# Side-chain swaps in a minibinder against protein-L-isoaspartate O-methyltransferase

The target was a bacterial protein-L-isoaspartate O-methyltransferase.

Target sequence: MVEKQLIPRGISNPRVLRAMGKKKVLEIGTGSGYQTAVLAELAGEVVTMEIHQSLAEKAAETLKEMGYENIRFVVGDGSLGYPSAAPYDGIIVTAGAPHLPQALTEQLAENGRLVIPVGARGYQMLTLIKKINGRLISSDLFLCSFVPLTGKDGWQAKSHA

Starting binder: MSEEEKKQREQIKEVIEEILEVFEKTGIDVDELQKEFDEELESGDYNENFFMILAYLIVLYFP

Every structure and outcome here was computed, and none was measured.

## 1. p.Phe51Gln

The predicted outcome for p.Phe51Gln was a large loss against the starting binder, which remained the working design. Binder Phe51, in helix 3, had packed against target Phe142 and Phe146. With glutamine, no reliable binding arrangement emerged, suggesting that a polar amide suited this aromatic patch poorly.

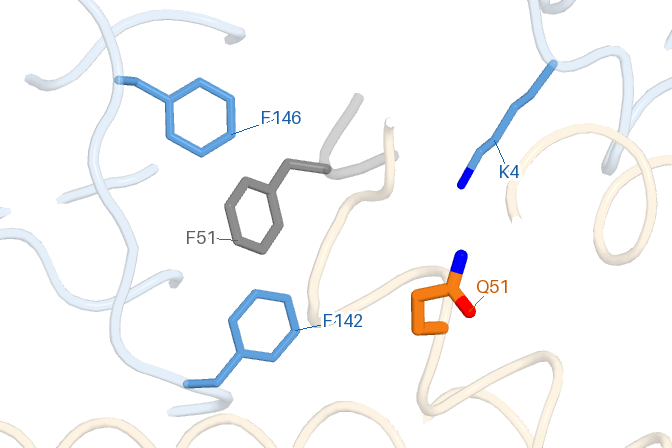
p.Phe51Gln overlaid on the earlier pose near target Lys4, Phe142 and Phe146, with the old side chain gray, the new one orange and target residues blue. Throughout, dashed lines are the polar contacts of just the one model drawn; only those that persist from model to model count as bonds in the text.

## 2. p.Gln11Leu

Variant p.Gln11Leu had far lower predicted affinity than the working design and was dropped. Gln11, in binder helix 1, had rested against target Phe142. Leucine might have been expected to suit an aromatic neighbor, yet the complex became uncertain, for reasons the contacts did not reveal.

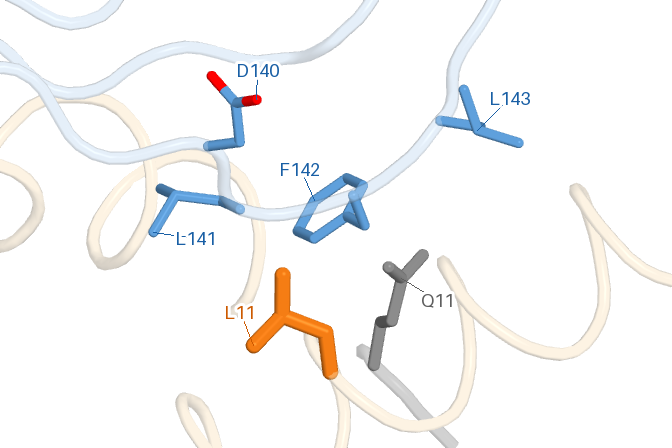
p.Gln11Leu overlaid on the earlier pose beside target Leu141, Phe142 and Leu143.

## 3. p.Leu57Trp + p.Phe62Leu

Modelled with the target, p.Leu57Trp + p.Phe62Leu appeared a much weaker binder and was discarded. Leu57 in binder helix 3 had touched target Ile11, while Phe62 in the tail had covered target Leu128 and Leu141 and formed a backbone hydrogen bond to Arg113. The variant had no dependable pose. Crowding by tryptophan or reduced coverage by leucine could have been responsible.

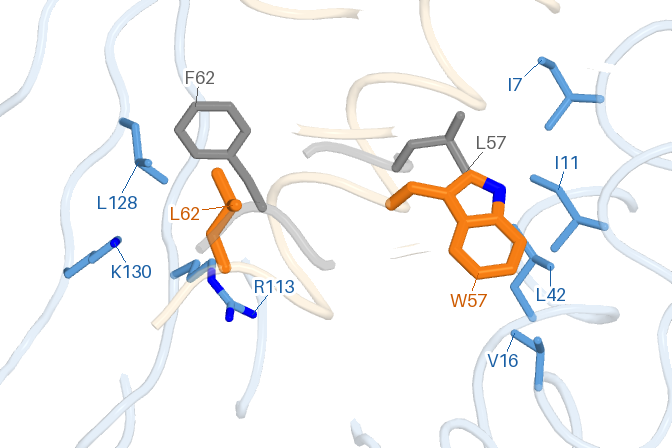
p.Leu57Trp + p.Phe62Leu overlaid on the earlier pose near target Ile11, Arg113 and Leu128.

## 4. p.Glu40Asp

For p.Glu40Asp, the computed result was a large loss, so glutamate stayed. Glu40, in binder helix 2, had made no consistent target contact, so contacts could not explain why the variant failed to dock convincingly. Aspartate's lower helix propensity was one possibility.

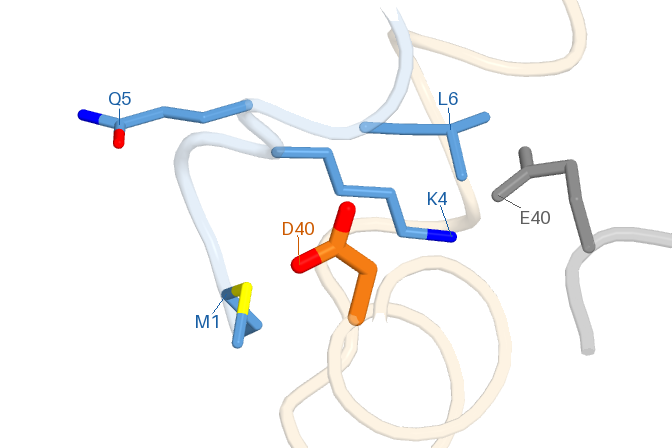
p.Glu40Asp overlaid on the earlier pose near target Lys4, Gln5 and Leu6.

## 5. p.Gln8Ala

Predicted affinity fell sharply with p.Gln8Ala, which was rejected. Gln8, in binder helix 1, had hydrogen-bonded to the backbone of target Leu143. Alanine's side chain cannot make that bond, and the variant's placement was unresolved, suggesting that the amide helped anchor the helix.

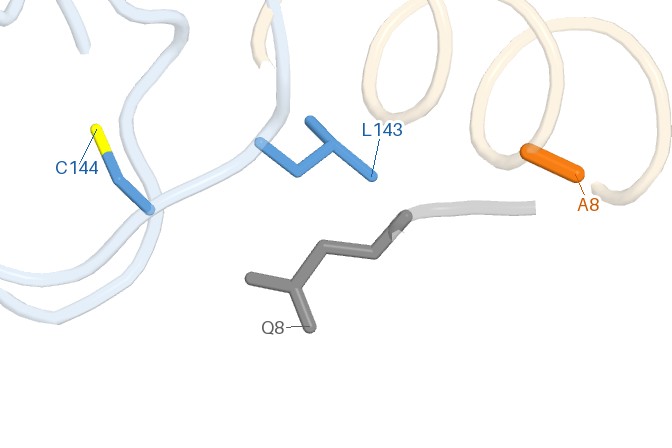
p.Gln8Ala overlaid on the earlier pose beside target Leu143 and Cys144.

## 6. p.Val15Asp + p.Tyr56Met

The p.Val15Asp + p.Tyr56Met variant was modelled as a far weaker binder and was not kept. In binder helix 3, Met56 retained tyrosine's packing against target Gln35, Val38, Leu39 and Ile92 but lost its hydrogen bonds to Glu27 and the Gln35 backbone. In helix 1, Val15 had packed against target Leu141 and Phe142, whereas Asp15 hydrogen-bonded to target Tyr34.

The binder shifted. Its Gln8, Gln11 and Ile12 lost their hold on target Phe142 and Leu143, and its Glu5 approached the like-charged target Glu65. Either a charge facing a hydrophobic patch or the missing tyrosine hydroxyl could have driven the loss.

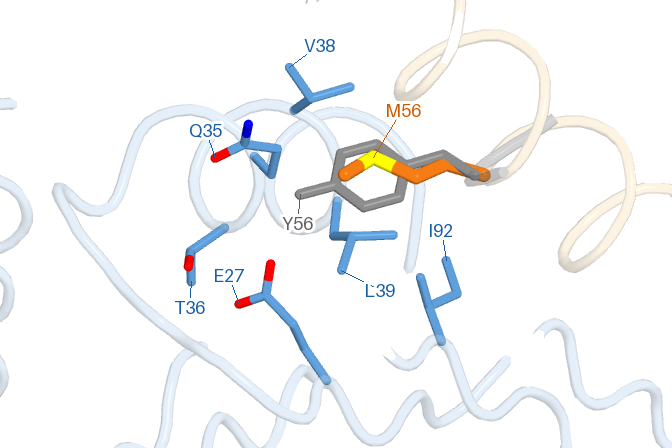
p.Tyr56Met among target Glu27, Gln35, Val38, Leu39 and Ile92.

## 7. p.Ile58Val

The predicted effect of p.Ile58Val was a large loss, leaving the working design unchanged. Ile58, in binder helix 3, had packed against target Val115 and Leu141. Valine, one carbon smaller, gave no trustworthy pose, perhaps because it underfilled this hydrophobic site.

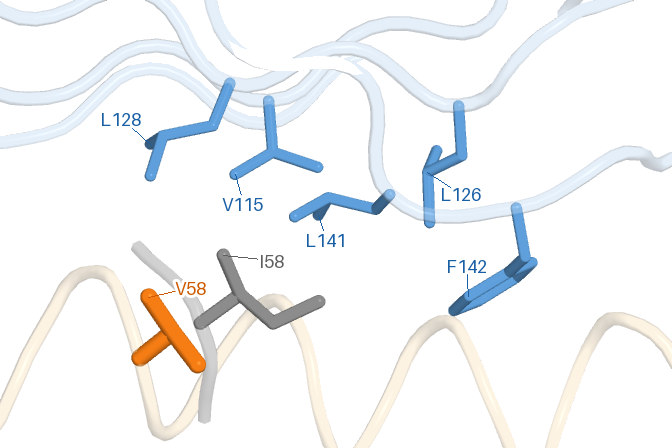
p.Ile58Val near target Val115, Leu141 and Phe142.

## 8. p.Phe37Leu

Variant p.Phe37Leu showed much lower computed affinity and was set aside. Phe37, in binder helix 2, had no stable target contact, yet with leucine the binding mode became unclear. The contacts offered no explanation, though the ring may have supported the binder's own fold.

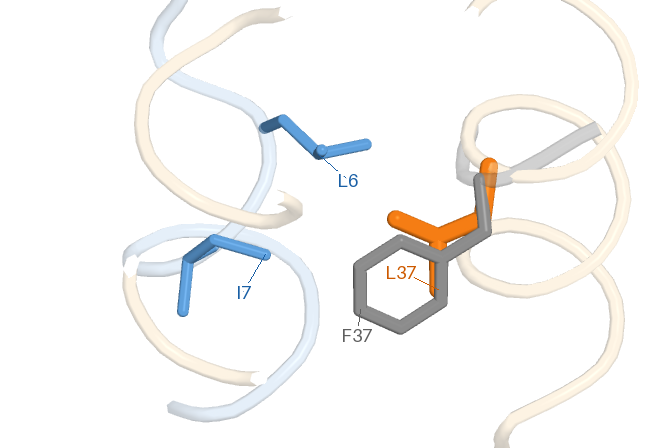
p.Phe37Leu overlaid on the earlier pose near target Leu6 and Ile7.

## 9. p.Phe62Ala

In the modelled complex, p.Phe62Ala appeared a weaker binder and was not adopted. Binder Ala62 kept the backbone hydrogen bond to target Arg113 but lost the ring's packing against Leu128 and Leu141. Binder Ile58 picked up contact with Leu128, while Val59 and Leu60 lost their backbone bonds to Arg113. The ring therefore seemed to help seat the end of helix 3.

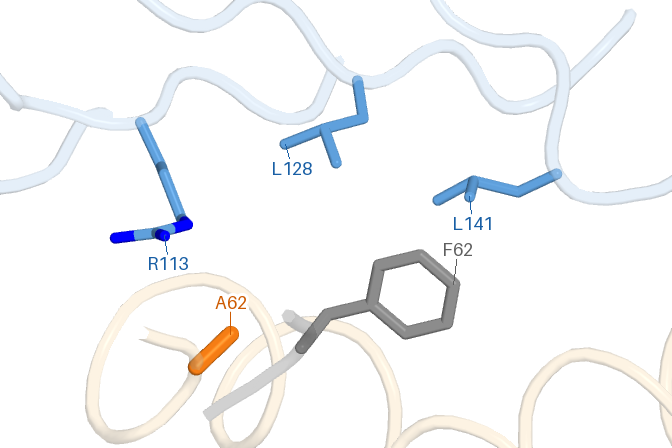
p.Phe62Ala beside target Arg113, Leu128 and Leu141.

## 10. p.Gln8Phe + p.Ala55Ile

The computed outcome for p.Gln8Phe + p.Ala55Ile was a large loss, and neither swap was retained. Like alanine, phenylalanine at binder position 8 could not supply the hydrogen bond to target Leu143. Ala55, in binder helix 3, had only grazed target Ile92 and Val115, and isoleucine may have crowded them. No credible complex formed, and the two effects could not be separated.

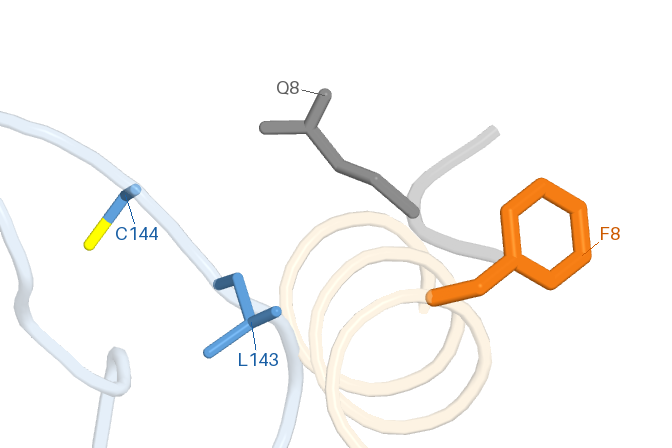
p.Gln8Phe overlaid on the earlier pose beside target Leu143 and Cys144.

## 11. p.Glu36Asp + p.Ile53Ala

Expected affinity was far lower for p.Glu36Asp + p.Ile53Ala, and both swaps were dropped. Glu36, in binder helix 2, had lacked a persistent target contact, while Ile53 in helix 3 had packed against target Val38. The variant's pose was unreliable, possibly through lost packing, a less stable helix 2, or both.

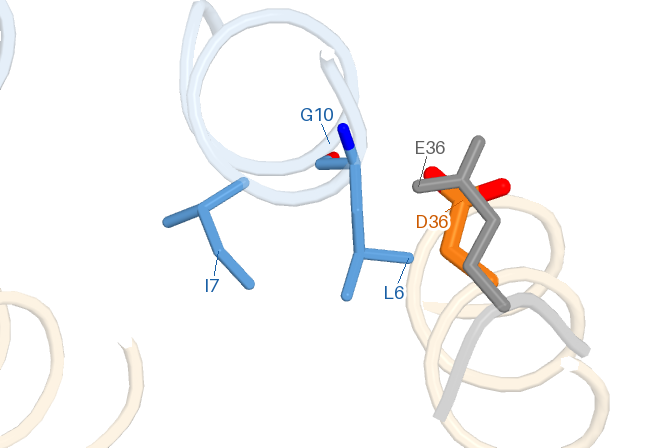
p.Glu36Asp overlaid on the earlier pose near target Leu6, Ile7 and Gly10.

## 12. p.Leu54Ala

The p.Leu54Ala variant was predicted to bind much more weakly, so leucine stayed. Leu54, in binder helix 3, had leaned on target Phe142. Alanine was probably too short to reach the ring, and no well-defined complex was found.

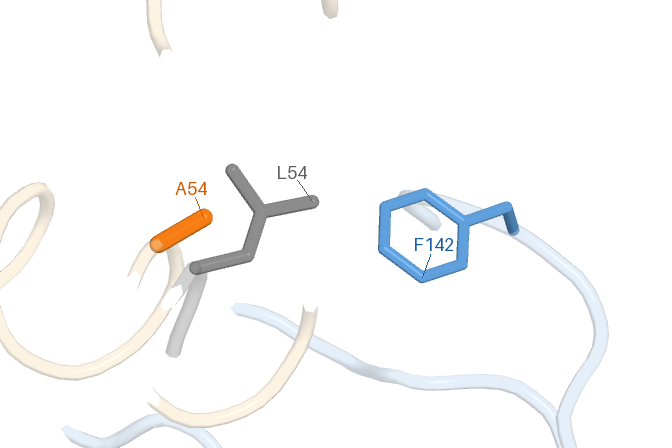
p.Leu54Ala beside target Phe142.

## 13. p.Ile12Leu

For p.Ile12Leu, the modelled result was a large loss, and the working design stood. Ile12, in binder helix 1, had also packed against target Phe142. Leucine has the same size but branches differently, so the variant's uncertain placement hinted that shape mattered here beyond hydrophobicity.

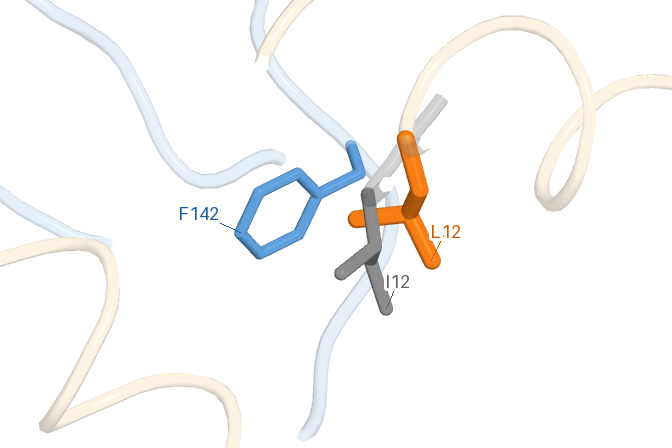
p.Ile12Leu beside target Phe142.

## 14. p.Leu60Val

Variant p.Leu60Val had much lower predicted affinity and was discarded. Leu60, late in binder helix 3, had packed against target Lys23 and Leu42 and made a backbone hydrogen bond to Arg113. Valine merely brushed target Met20 and Lys23. Binder Val59 also lost its bond to Arg113, and Phe62 left target Leu128 and Leu141.

New packing by binder Glu48, Phe51 and Ala55, on target Phe146, Cys144 and Val115 respectively, did not compensate. The shorter, β-branched side chain apparently unseated the helix end.

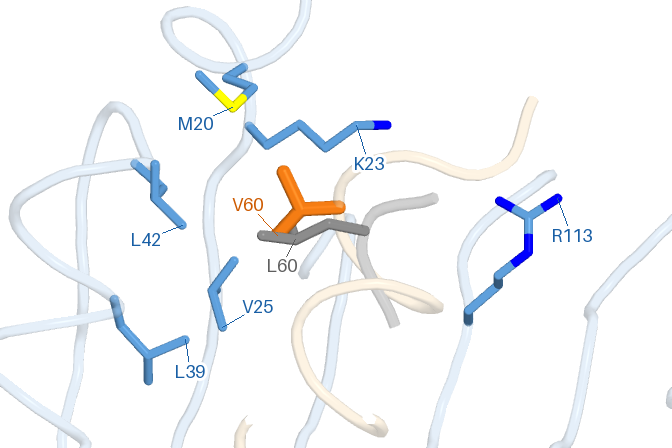
p.Leu60Val near target Met20, Lys23, Leu42 and Arg113.

## 15. p.Met52Arg

Modelled with the target, p.Met52Arg appeared a stronger binder and became the working design. Met52, in binder helix 3, had packed against target Gln35 and Thr94. Arginine kept that packing and added a salt bridge to target Glu27, plus hydrogen bonds to Thr94 and the Gly29 backbone. Elsewhere, binder Phe51 gained contact with target Cys144, and Val15 lost contact with Leu141.

Arginine probably suited this acidic, polar site because its long stem could stand in for methionine while its charged tip reached partners that methionine had left unused.

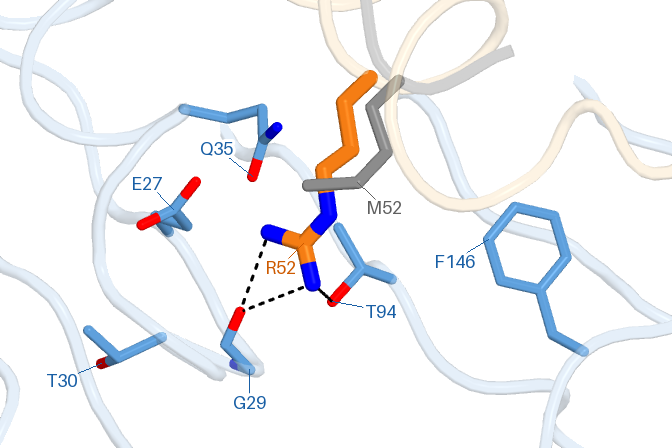
p.Met52Arg among target Glu27, Gly29, Gln35 and Thr94.

## 16. p.Glu32Phe + p.Tyr61Asp

The predicted outcome for p.Glu32Phe + p.Tyr61Asp was a large loss against the Arg52 working design, which was retained. Glu32, in binder helix 2, had no regular target contact, and Tyr61, ending helix 3, only skimmed target Arg113 in that design. The variant did not settle convincingly on the target, and these sparse contacts implicated neither swap in particular.

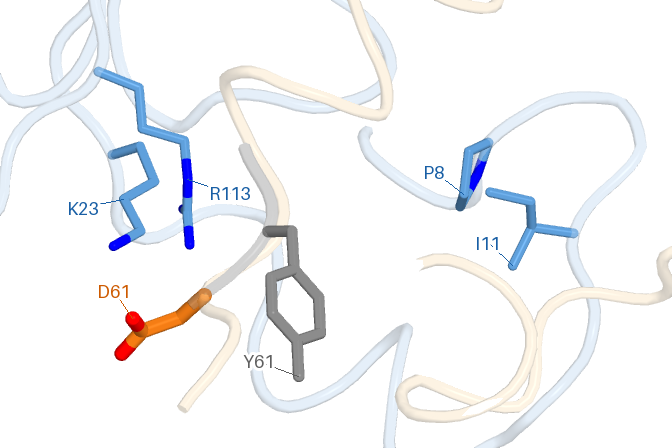
p.Tyr61Asp near target Ile11, Lys23 and Arg113.

## 17. p.Lys6Arg + p.Asn49Glu

Variant p.Lys6Arg + p.Asn49Glu had higher predicted affinity than the working design and replaced it. Position 6, in binder helix 1, made no lasting target contact before or after. In helix 3, Asn49 had packed against and hydrogen-bonded to target Gln35, whereas Glu49 lay near the like-charged target Glu3, normally an unfavorable pairing.

Neighboring binder Glu48 gained a hydrogen bond to the backbone of target Val147, which may have helped. The swapped residues' own contacts did not explain the gain, and neither swap was tested alone.

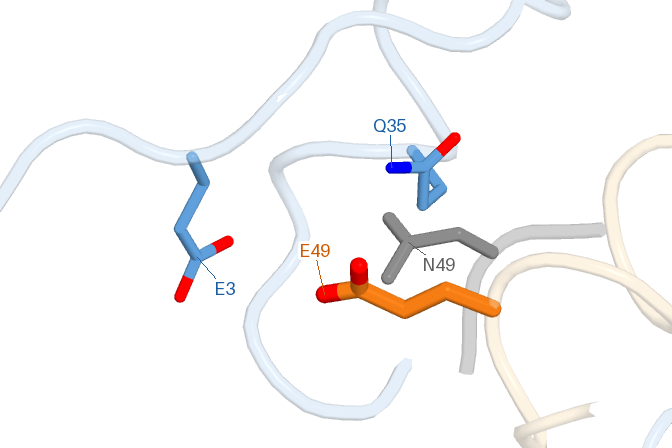
p.Asn49Glu near target Glu3 and Gln35.

## What the predictions favored

The best design carried p.Lys6Arg + p.Asn49Glu + p.Met52Arg. Its interface was modelled with confidence, and it was predicted to bind far better than the starting binder.

Final binder: MSEEERKQREQIKEVIEEILEVFEKTGIDVDELQKEFDEELESGDYNEEFFRILAYLIVLYFP

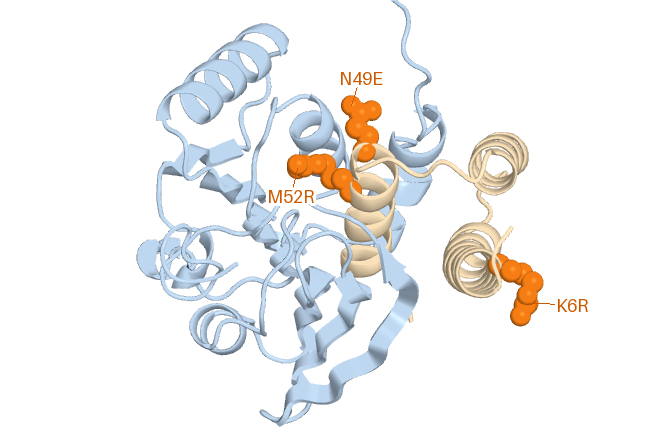
The final complex, with the target pale blue, the binder pale orange and side chains differing from the start as orange spheres.

The predictions favored close-fitting hydrophobic side chains around target Phe142: binder Phe51, Leu54 and Ile12, alongside Val15. They also favored Ile58 against target Val115 and Leu141, and Leu60 and Phe62 seating the stretch of binder backbone that bonded to target Arg113.

Among polar residues, they favored glutamine at binder positions 8 and 11, and arginine at 52, reaching target Glu27, the only gain traced to a single swap. Binder Tyr56 also bonded to Glu27, although its role was never isolated.

The models argued against shrinking or reshaping the hydrophobic anchors, making position 51 polar, or removing the hydrogen bond at position 8. Even conservative swaps at binder Phe37 and Glu40, which lacked consistent target contacts, brought large predicted losses.